Minibinder variants against 2-C-methyl-D-erythritol 4-phosphate cytidylyltransferase

The target was 2-C-methyl-D-erythritol 4-phosphate cytidylyltransferase from Chlamydiota.

Target sequence: MGLPLPKQFLILNGKPIAQHSLDVFASMPEIIEIVVVCAPEYHHLFDLSSVQAKLSFALPGNRRQDSVFNGLQELSLNPTLVSVHDTARPLITATLVHRIADAAEKYGAATAALPVKFTVRESDDFGLVVRTPNRSSMWEIQTPQIVRLSLLREGFANAHVKGLNVTDDVSLVELMGLPVQLIEGCHRNLKITTPEDLVIAQALCGRAL

Starting binder, the first template: MKYRISAFLEIEPDDGDYKVTLEQFLQLMDYLIPNAASKGKIAYGESELDEDGNVDVTLVGAMTEEEYRAFKAAAQ

Computed backbone of the complex, before any changes:
């Protein structure tokens, strides 16, 4: 029977949402290898005709960390950095990737993020406000998230030995007690999660073109 | 080169209730059919159009280019 189609294959500006990210990363000479973490049923939806970097596929895991682990098993070249990017963010730019990579080279791990603009509230189980956190130190996380390969491998080995579960890519580095550098991202680098987000992304593509 | 990067590009499954418009579905099908043409045909049809004009996108099998054109015409 049929499988649900991930929204990342909806068309944005003449090609699937996910294809936009692939095209950006494929255009960068620093990207020596691309691993698409994607169920086999959808592999044919990618246009690989312009990709000169080595490209392979990995199976998605049950948890985000499992998907990253599966991607590591597909590596066949000797990178210094691994960049993990959510293809629901089609408007990534090579400039932003470079800025995050520069930070990850320097600090070991870095992630794109935006300072929180809006007041945030903490609530109880009944929806009543308990406290208002200091938003000046709070960030909305984006991708890419870029980690030195040796640290990422050490993080998985460490989590395995301690029997830890990890909820995202930067949590592995945090659990090792190592710093993760936040680098200001771009509001243009939105995650498409709703039909309204796609309309916004379409408008941004038209103006950037 | 300052550094050598391997990029992992992740496709996360939808969280369930993302619906697409008929126009969005037709755009996807228009893209897919030509790009699969070297193997004859691959198409992913819809199972149902709801009362708001939205479609659940489901991989239900293959349709030929002719079958897709008939579907598209009937949907308008």
């Amino acid at each position: 029977m049929g499988l649900p189609l991930p929204k990342q294959f909806l068309i944005l500006n003449g090609k699937p949402i996910a294809q936009h990210s692939l095209d950006v990363f494929a255009s960068m000479p620093e990207i020596i290898e691309i691993v698409v973490v994607c169920a086999p049923e959808y592999h044919h939806l990618f246009d690989l005709s312009s990709v000169q970097a080595k490209l392979s596929f990995a199976l998605p895991g049950n948890r985000r960390q499992d998907s990253v682990f599966n991607g590591l098993q597909e590596l066949s070249l000797n990178p210094t950095l691994v960049s993990v990017h959510d293809t629901a963010r089609p408007l990534i730019t090579a400039t932003l990737v470079h800025r995050i990579a520069d930070a990850a080279e320097k600090y070991g791990a870095a992630t794109a993020a935006l300072p929180v603009k809006f007041t945030v509230r903490e609530s109880d189980d009944f929806g009543l406000v308990v406290r208002t956190p200091n938003r000046s130190s709070m960030w909305e996380i984006q991708t890419p998230q870029i980690v030195r390969l040796s640290l990422l491998r050490e993080g998985f080995a460490n989590a395995h030995v301690k029997g830890l579960n990890v909820t995202d890519d930067v949590s592995l580095v945090e659990l090792m007690g190592l710093p993760v550098q936040l680098i200001e991202g771009c509001h243009r680098n939105l995650k498409i999660t709703t039909p309204e987000d796609l309309v916004i992304a379409q408008a941004l593509c038209g103006r950037a073109l | 080169m300052k550094y050598r990067i391997s990029a992992f590009l992740e496709i996360e499954p939808d969280d369930g209730d993302y619906k697409v418009t008929l126009e969005q579905f037709l755009q996807l099908m228009d893209y897919l059919i030509p790009n699969a043409a070297s193997k004859g045909k691959i198409a992913y049809g819809e199972s149902e159009l709801d009362e708001d004009g939205n479609v659940d996108v489901t991989l239900v099998g293959a349709m030929t280019e002719e079958e897709y054109r008939a579907f598209k015409a009937a949907a308008q």

All structures were computed, and each effect came from comparing predicted interfaces rather than from measurement.

1. Val57Ala was predicted to strengthen binding greatly. In the binder's third strand, valine had rested against target Leu5, whereas alanine only grazed target Met1 and Gly2. Binder Lys39 gained a salt bridge to target Asp47, while binder Leu59 lost its backbone hydrogen bond to target Leu3. The smaller side chain may have let the chains settle differently, but the contacts did not explain so large a gain. This mutant became the template.

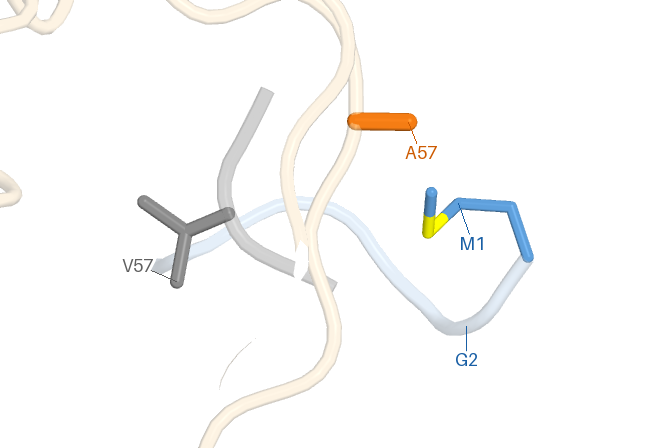
Val57Ala, with the old side chain in gray, the new one in orange, and target Met1 and Gly2 in blue. Here and below, any dashes link polar atoms that lie close in one sampled model; a bond that most other predictions lack is treated as absent in the text.

2. Asp15Asn/Ser47Phe was expected to enhance affinity. Asp15, in a binder loop, had no stable partner, but the neutral asparagine hydrogen-bonded to the backbone of target Leu5 and Lys7 and lay against Pro6 and Lys7. Position 47, in the binder's second strand, made no lasting contact in either form. Asparagine, which unlike aspartate can donate side-chain hydrogen bonds, was the likelier contributor, though it was not tested alone. Both mutations were carried forward.

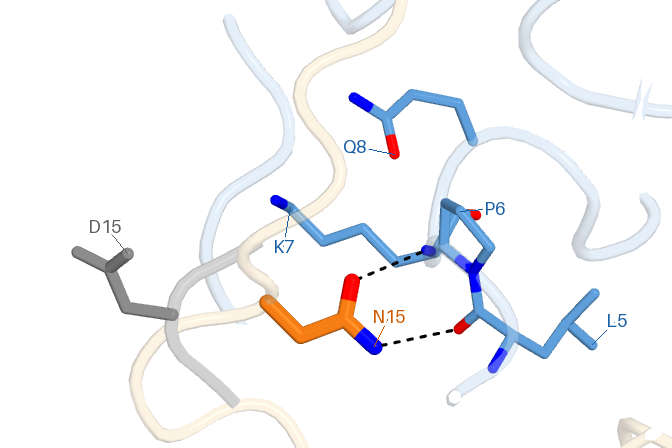
Asp15Asn beside target Leu5, Pro6, Lys7 and Gln8.

3. Ile11Trp/Tyr18Met reduced predicted binding. At the end of the binder's first strand, tryptophan reached target Tyr42 but gave up isoleucine's contacts with Pro6 and Thr87 and its backbone hydrogen bond to Val37. Methionine in the following loop kept tyrosine's target partners, Lys7, Leu10, Thr194 and Pro195. The bulky indole may have disturbed strand pairing, although the mutations were not separated. Neither was kept.

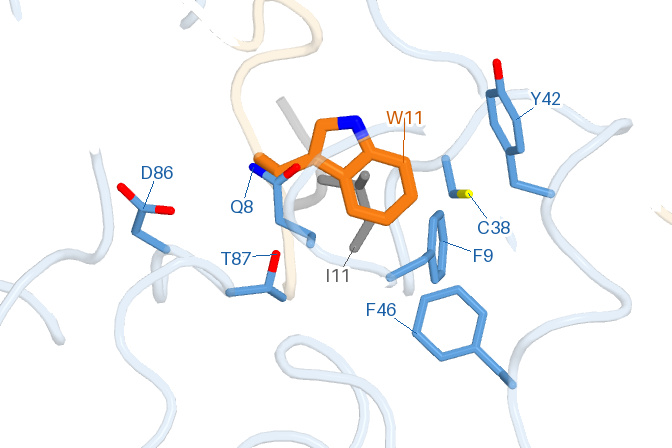
Ile11Trp among target Gln8, Phe9, Cys38, Tyr42, Phe46 and Thr87.

4. With Asp14Thr/Lys39Thr, predicted binding was unchanged. Thr14 in the binder loop met target Pro4 in place of a faint contact with Lys7, and Thr39 in the first helix lost the salt bridge to target Asp47. Either that bridge mattered little or the changes offset each other. The template was retained.

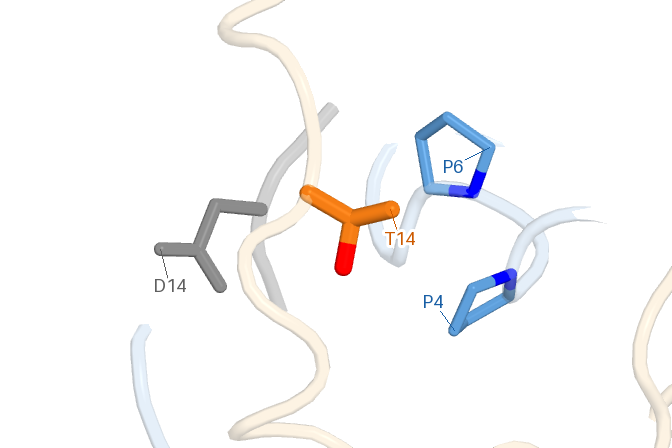
Asp14Thr near target Pro4 and Pro6.

5. Phe8Ile was predicted to weaken binding and was not adopted. From the binder's first strand, the aromatic ring had filled a hydrophobic pocket of target Val35, Val68, Gly71, Leu72, Leu75, Val82 and Val84. Isoleucine preserved the backbone hydrogen bonds but no longer reached Val35, Val68 or Leu75, suggesting that incomplete filling carried a cost in this template.

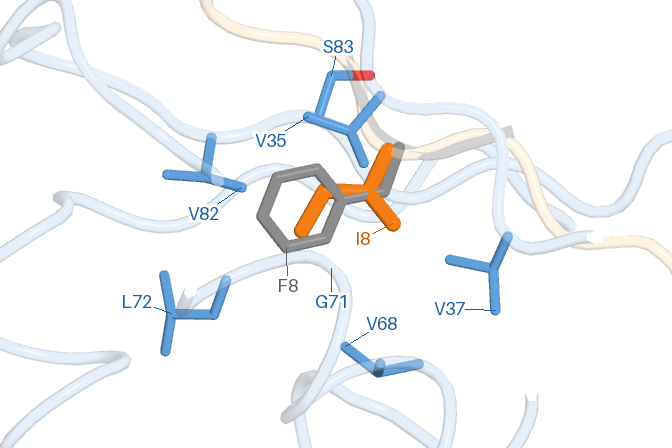
Phe8Ile among target Val35, Val68, Gly71, Leu72 and Val82.

6. Glu48Leu/Ala62Glu was expected to leave affinity about the same. Leucine in the binder's second strand lay against target Met1 as glutamate had, and Glu62 in the third strand made fuller contact with target His44. Neither the added hydrophobicity nor the longer reach brought an evident benefit, and the template stayed.

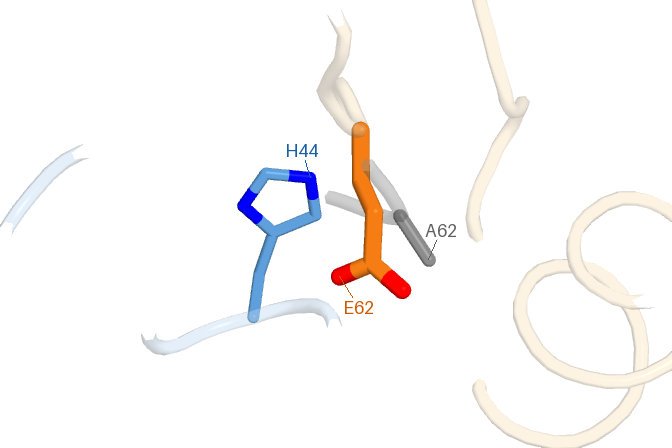
Ala62Glu next to target His44.

7. Leu59Gln made no appreciable difference to predicted binding and was set aside. This third-strand leucine had no persistent target contact in the template, and glutamine only brushed target Met1 and Gly2, so there was probably little to gain or lose.

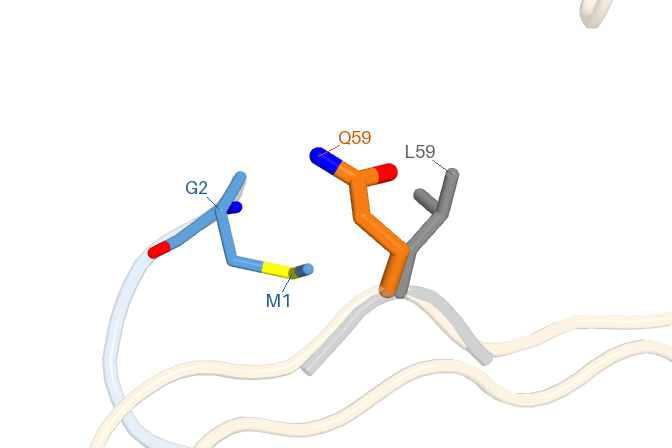
Leu59Gln near target Met1 and Gly2.

8. Ile5Trp/Ser6Tyr was expected to reduce affinity. In the binder's first strand, Trp5 lost the backbone hydrogen bond to target Ile32. Tyr6 lost those to target Leu81 and Ser83, along with serine's hydrogen bond to Glu33. The salt bridge from binder Lys2 to target Asp102 also disappeared. Adjacent aromatic rings probably crowded the strand away from its partners, though neither could be blamed individually. The template was kept.

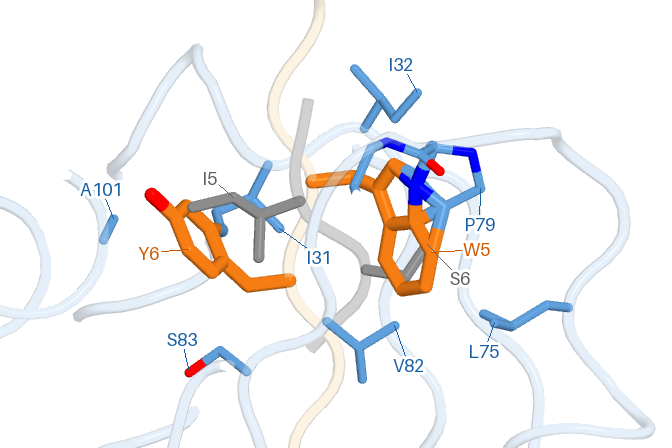
Ile5Trp/Ser6Tyr amid target Ile31, Ile32, Leu75, Pro79 and Ser83.

9. Ile5Gln/Glu48Phe left predicted binding unchanged, and neither mutation was carried forward. Gln5 preserved the backbone pairing with target Glu30 and Ile32 and added a hydrogen bond to Ser83, while binder Phe48 still touched target Met1. The salt bridge from binder Lys2 was lost here too, which suggested that it was not essential.

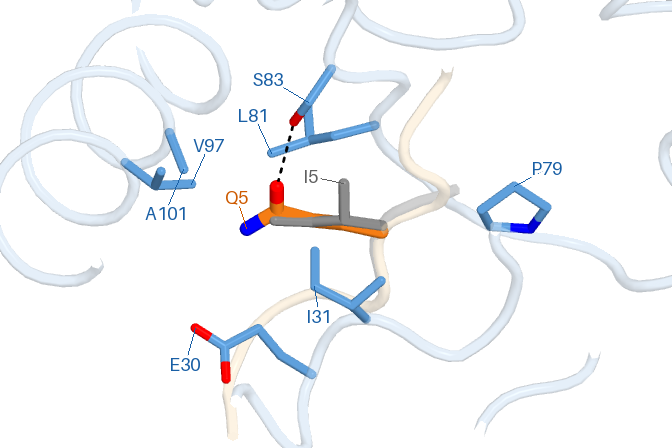
Ile5Gln with target Glu30, Ile31, Leu81 and Ser83.

10. For Ala7Leu, expected affinity stayed level with the template, which was retained. This first-strand residue kept its contact with target Phe25 and its backbone bonds to Glu33 and Val35, while exchanging Ile31 for Ile34 and Ser83. The site appeared to accommodate a larger aliphatic group without rewarding it.

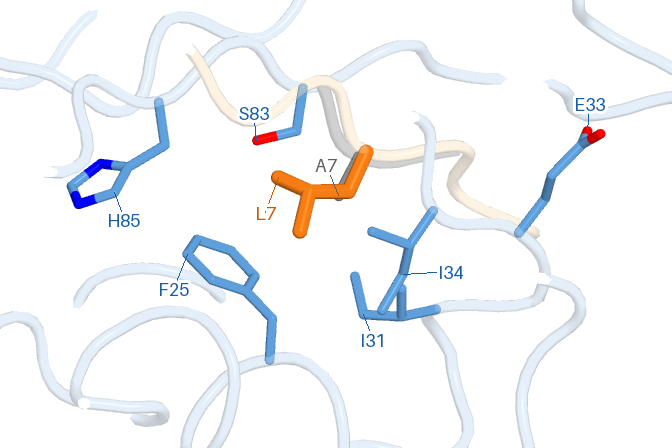
Ala7Leu among target Phe25, Ile31, Ile34 and Ser83.

11. Gly61Lys improved predicted binding. Glycine in the binder's third strand had skimmed target His44 and Leu45, and lysine only skimmed His44, so its own contacts did not explain the gain. Elsewhere, binder Leu9, Glu10 and Ala62 gained packing against target His85, Arg64 and His44, respectively. Replacing a flexible glycine may have steadied the strand. This mutant became the template.

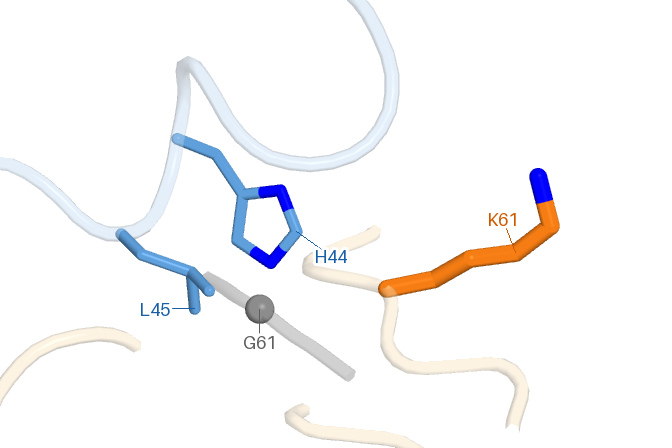
Gly61Lys beside target His44 and Leu45.

12. Ser6Arg was predicted to have little effect on binding and was not kept. Arginine maintained the first strand's backbone pairing, formed a salt bridge with target Glu33 where serine had hydrogen-bonded, and reached the backbone of target Gly71. Binder Phe8 lost contact with target Leu75, which may have offset these additions.

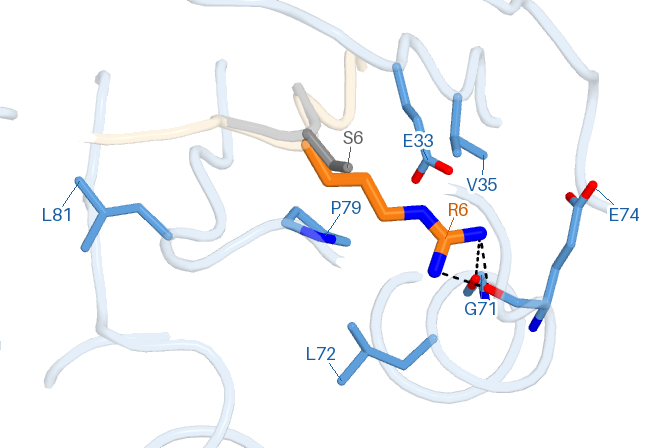
Ser6Arg with target Glu33, Val35, Gly71 and Pro79.

13. Phe8Ile, repeated in the template carrying Lys61, left predicted binding about the same. Isoleucine again fell short of target Val35, Val68 and Leu75, and now also Val84, while keeping its backbone bonds. The contacts did not explain the difference from mutant 5, so the ring's advantage may depend on the rest of the binder. Phenylalanine was retained.

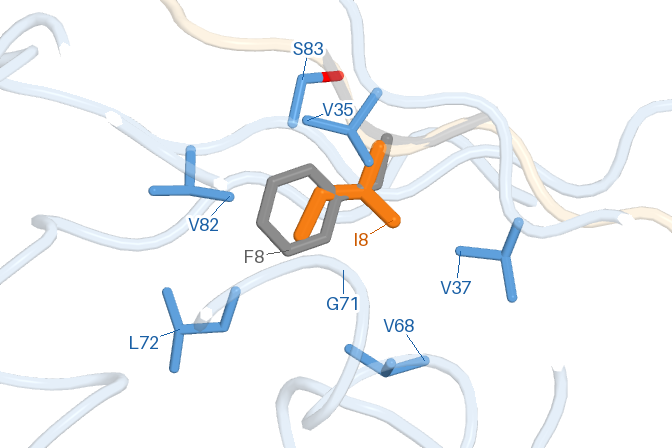
Phe8Ile surrounded by target Val35, Val68, Gly71, Leu72 and Val82.

14. Ala7Gly was expected neither to enhance nor to reduce affinity. Removing the methyl group ended the packing against target Phe25 and Ile31, but the backbone bonds to Glu33 and Val35 survived, suggesting that the main chain mattered most here. The template did not change.

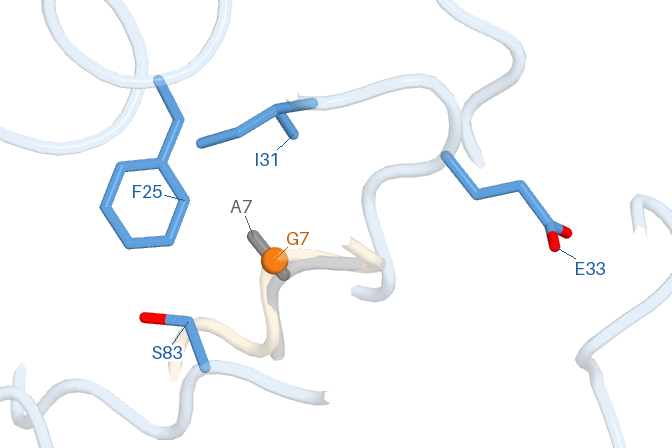
Ala7Gly near target Phe25, Ile31, Glu33 and Ser83.

15. With Ala7Val/Lys61Met, predicted binding was unchanged, and the template stayed. Valine reproduced alanine's contacts, and methionine, like lysine, only grazed target His44. This fitted the idea that mutant 11 benefited from replacing glycine more than from adding a positive charge.

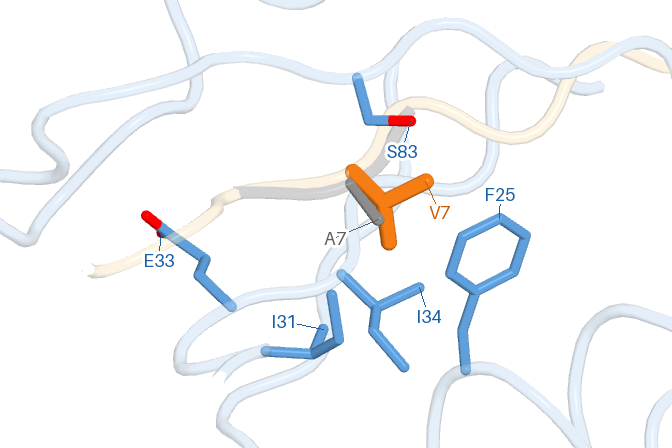
Ala7Val beside target Phe25, Ile31 and Ile34.

16. Thr58Tyr was predicted to weaken binding and was dropped. Threonine in the binder's third strand had paired with the backbone of target Gly2 and Leu3, its hydroxyl adding a hydrogen bond to the Leu3 backbone. Tyrosine lost these bonds and instead lay against target Leu3, Pro4, Leu5 and Tyr42. The wider packing apparently did not make up for them.

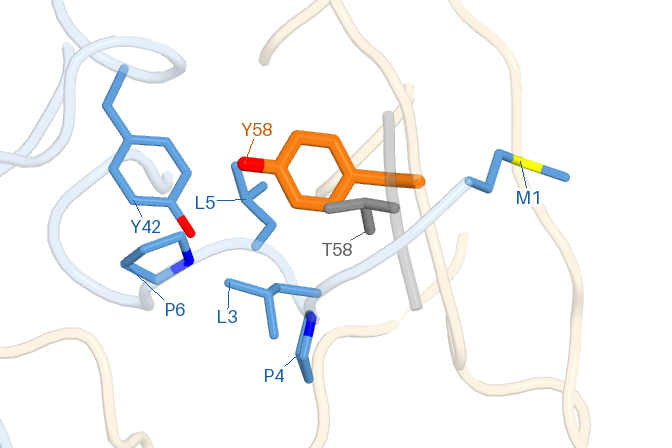
Thr58Tyr with target Leu3, Pro4, Leu5 and Tyr42.

17. Ile5Gly/Glu10Ile produced no clear change in expected affinity and was not adopted. In the binder's first strand, Gly5 shed the packing against target Glu30, Ile31 and Leu81. Ile10 lost the salt bridge to target Arg64 but also removed a negative charge near target Asp169, possibly a compensating change. Both positions kept their backbone hydrogen bonds.

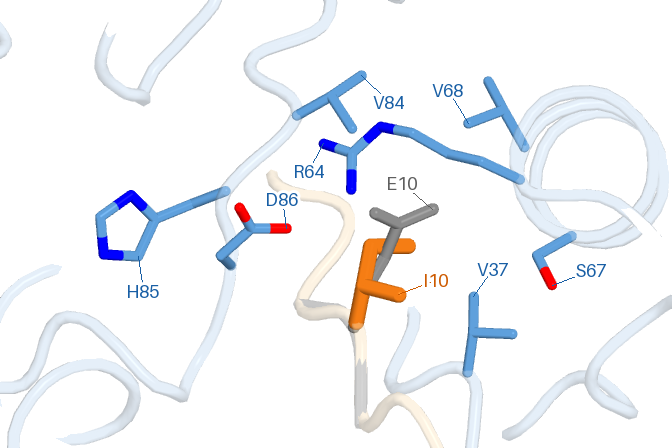
Glu10Ile among target Val37, Arg64, Val84 and His85.

The best design was mutant 11, carrying Asp15Asn/Ser47Phe/Val57Ala/Gly61Lys, and its predicted binding was greatly improved over the starting binder.

Final sequence: MKYRISAFLEIEPDNGDYKVTLEQFLQLMDYLIPNAASKGKIAYGEFELDEDGNVDATLVKAMTEEEYRAFKAAAQ

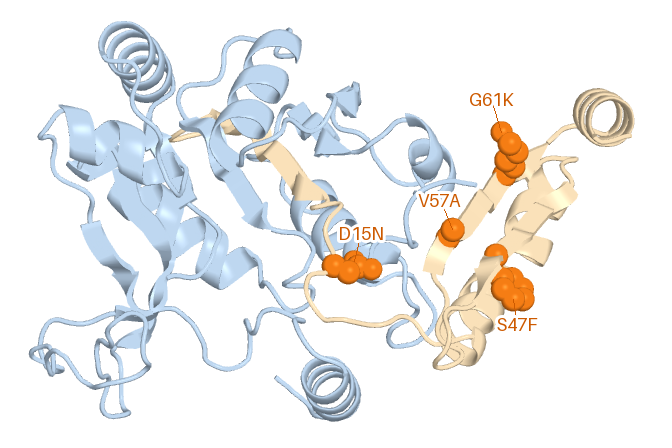
The final complex, with the target in pale blue, the binder in pale orange and side chains that differ from the start as orange spheres.

Overall, the predictions favored a binder whose first strand, residues 4 to 11, paired with the target backbone on both sides, along Glu30 to Val37 and Thr80 to Thr87. With that pairing intact, binder position 5 tolerated isoleucine, glutamine or glycine, position 6 serine or arginine, position 7 glycine, alanine, valine or leucine, and position 10 glutamate or isoleucine. Hydrophobic Phe8 and Ile11 were the safer choices for their pockets, although phenylalanine's advantage appeared in only one template.

Elsewhere on the binder, the predictions favored a small residue at 57, a hydrogen-bonding threonine at 58, lysine or possibly methionine over glycine at 61, and asparagine at 15, tested only alongside Phe47. Mutants that merely gained or lost salt bridges and peripheral packing generally changed little. The changes to avoid were large aromatics at 5 and 6 together, at 58 and probably at 11, where lost backbone hydrogen bonds accompanied reduced predicted binding.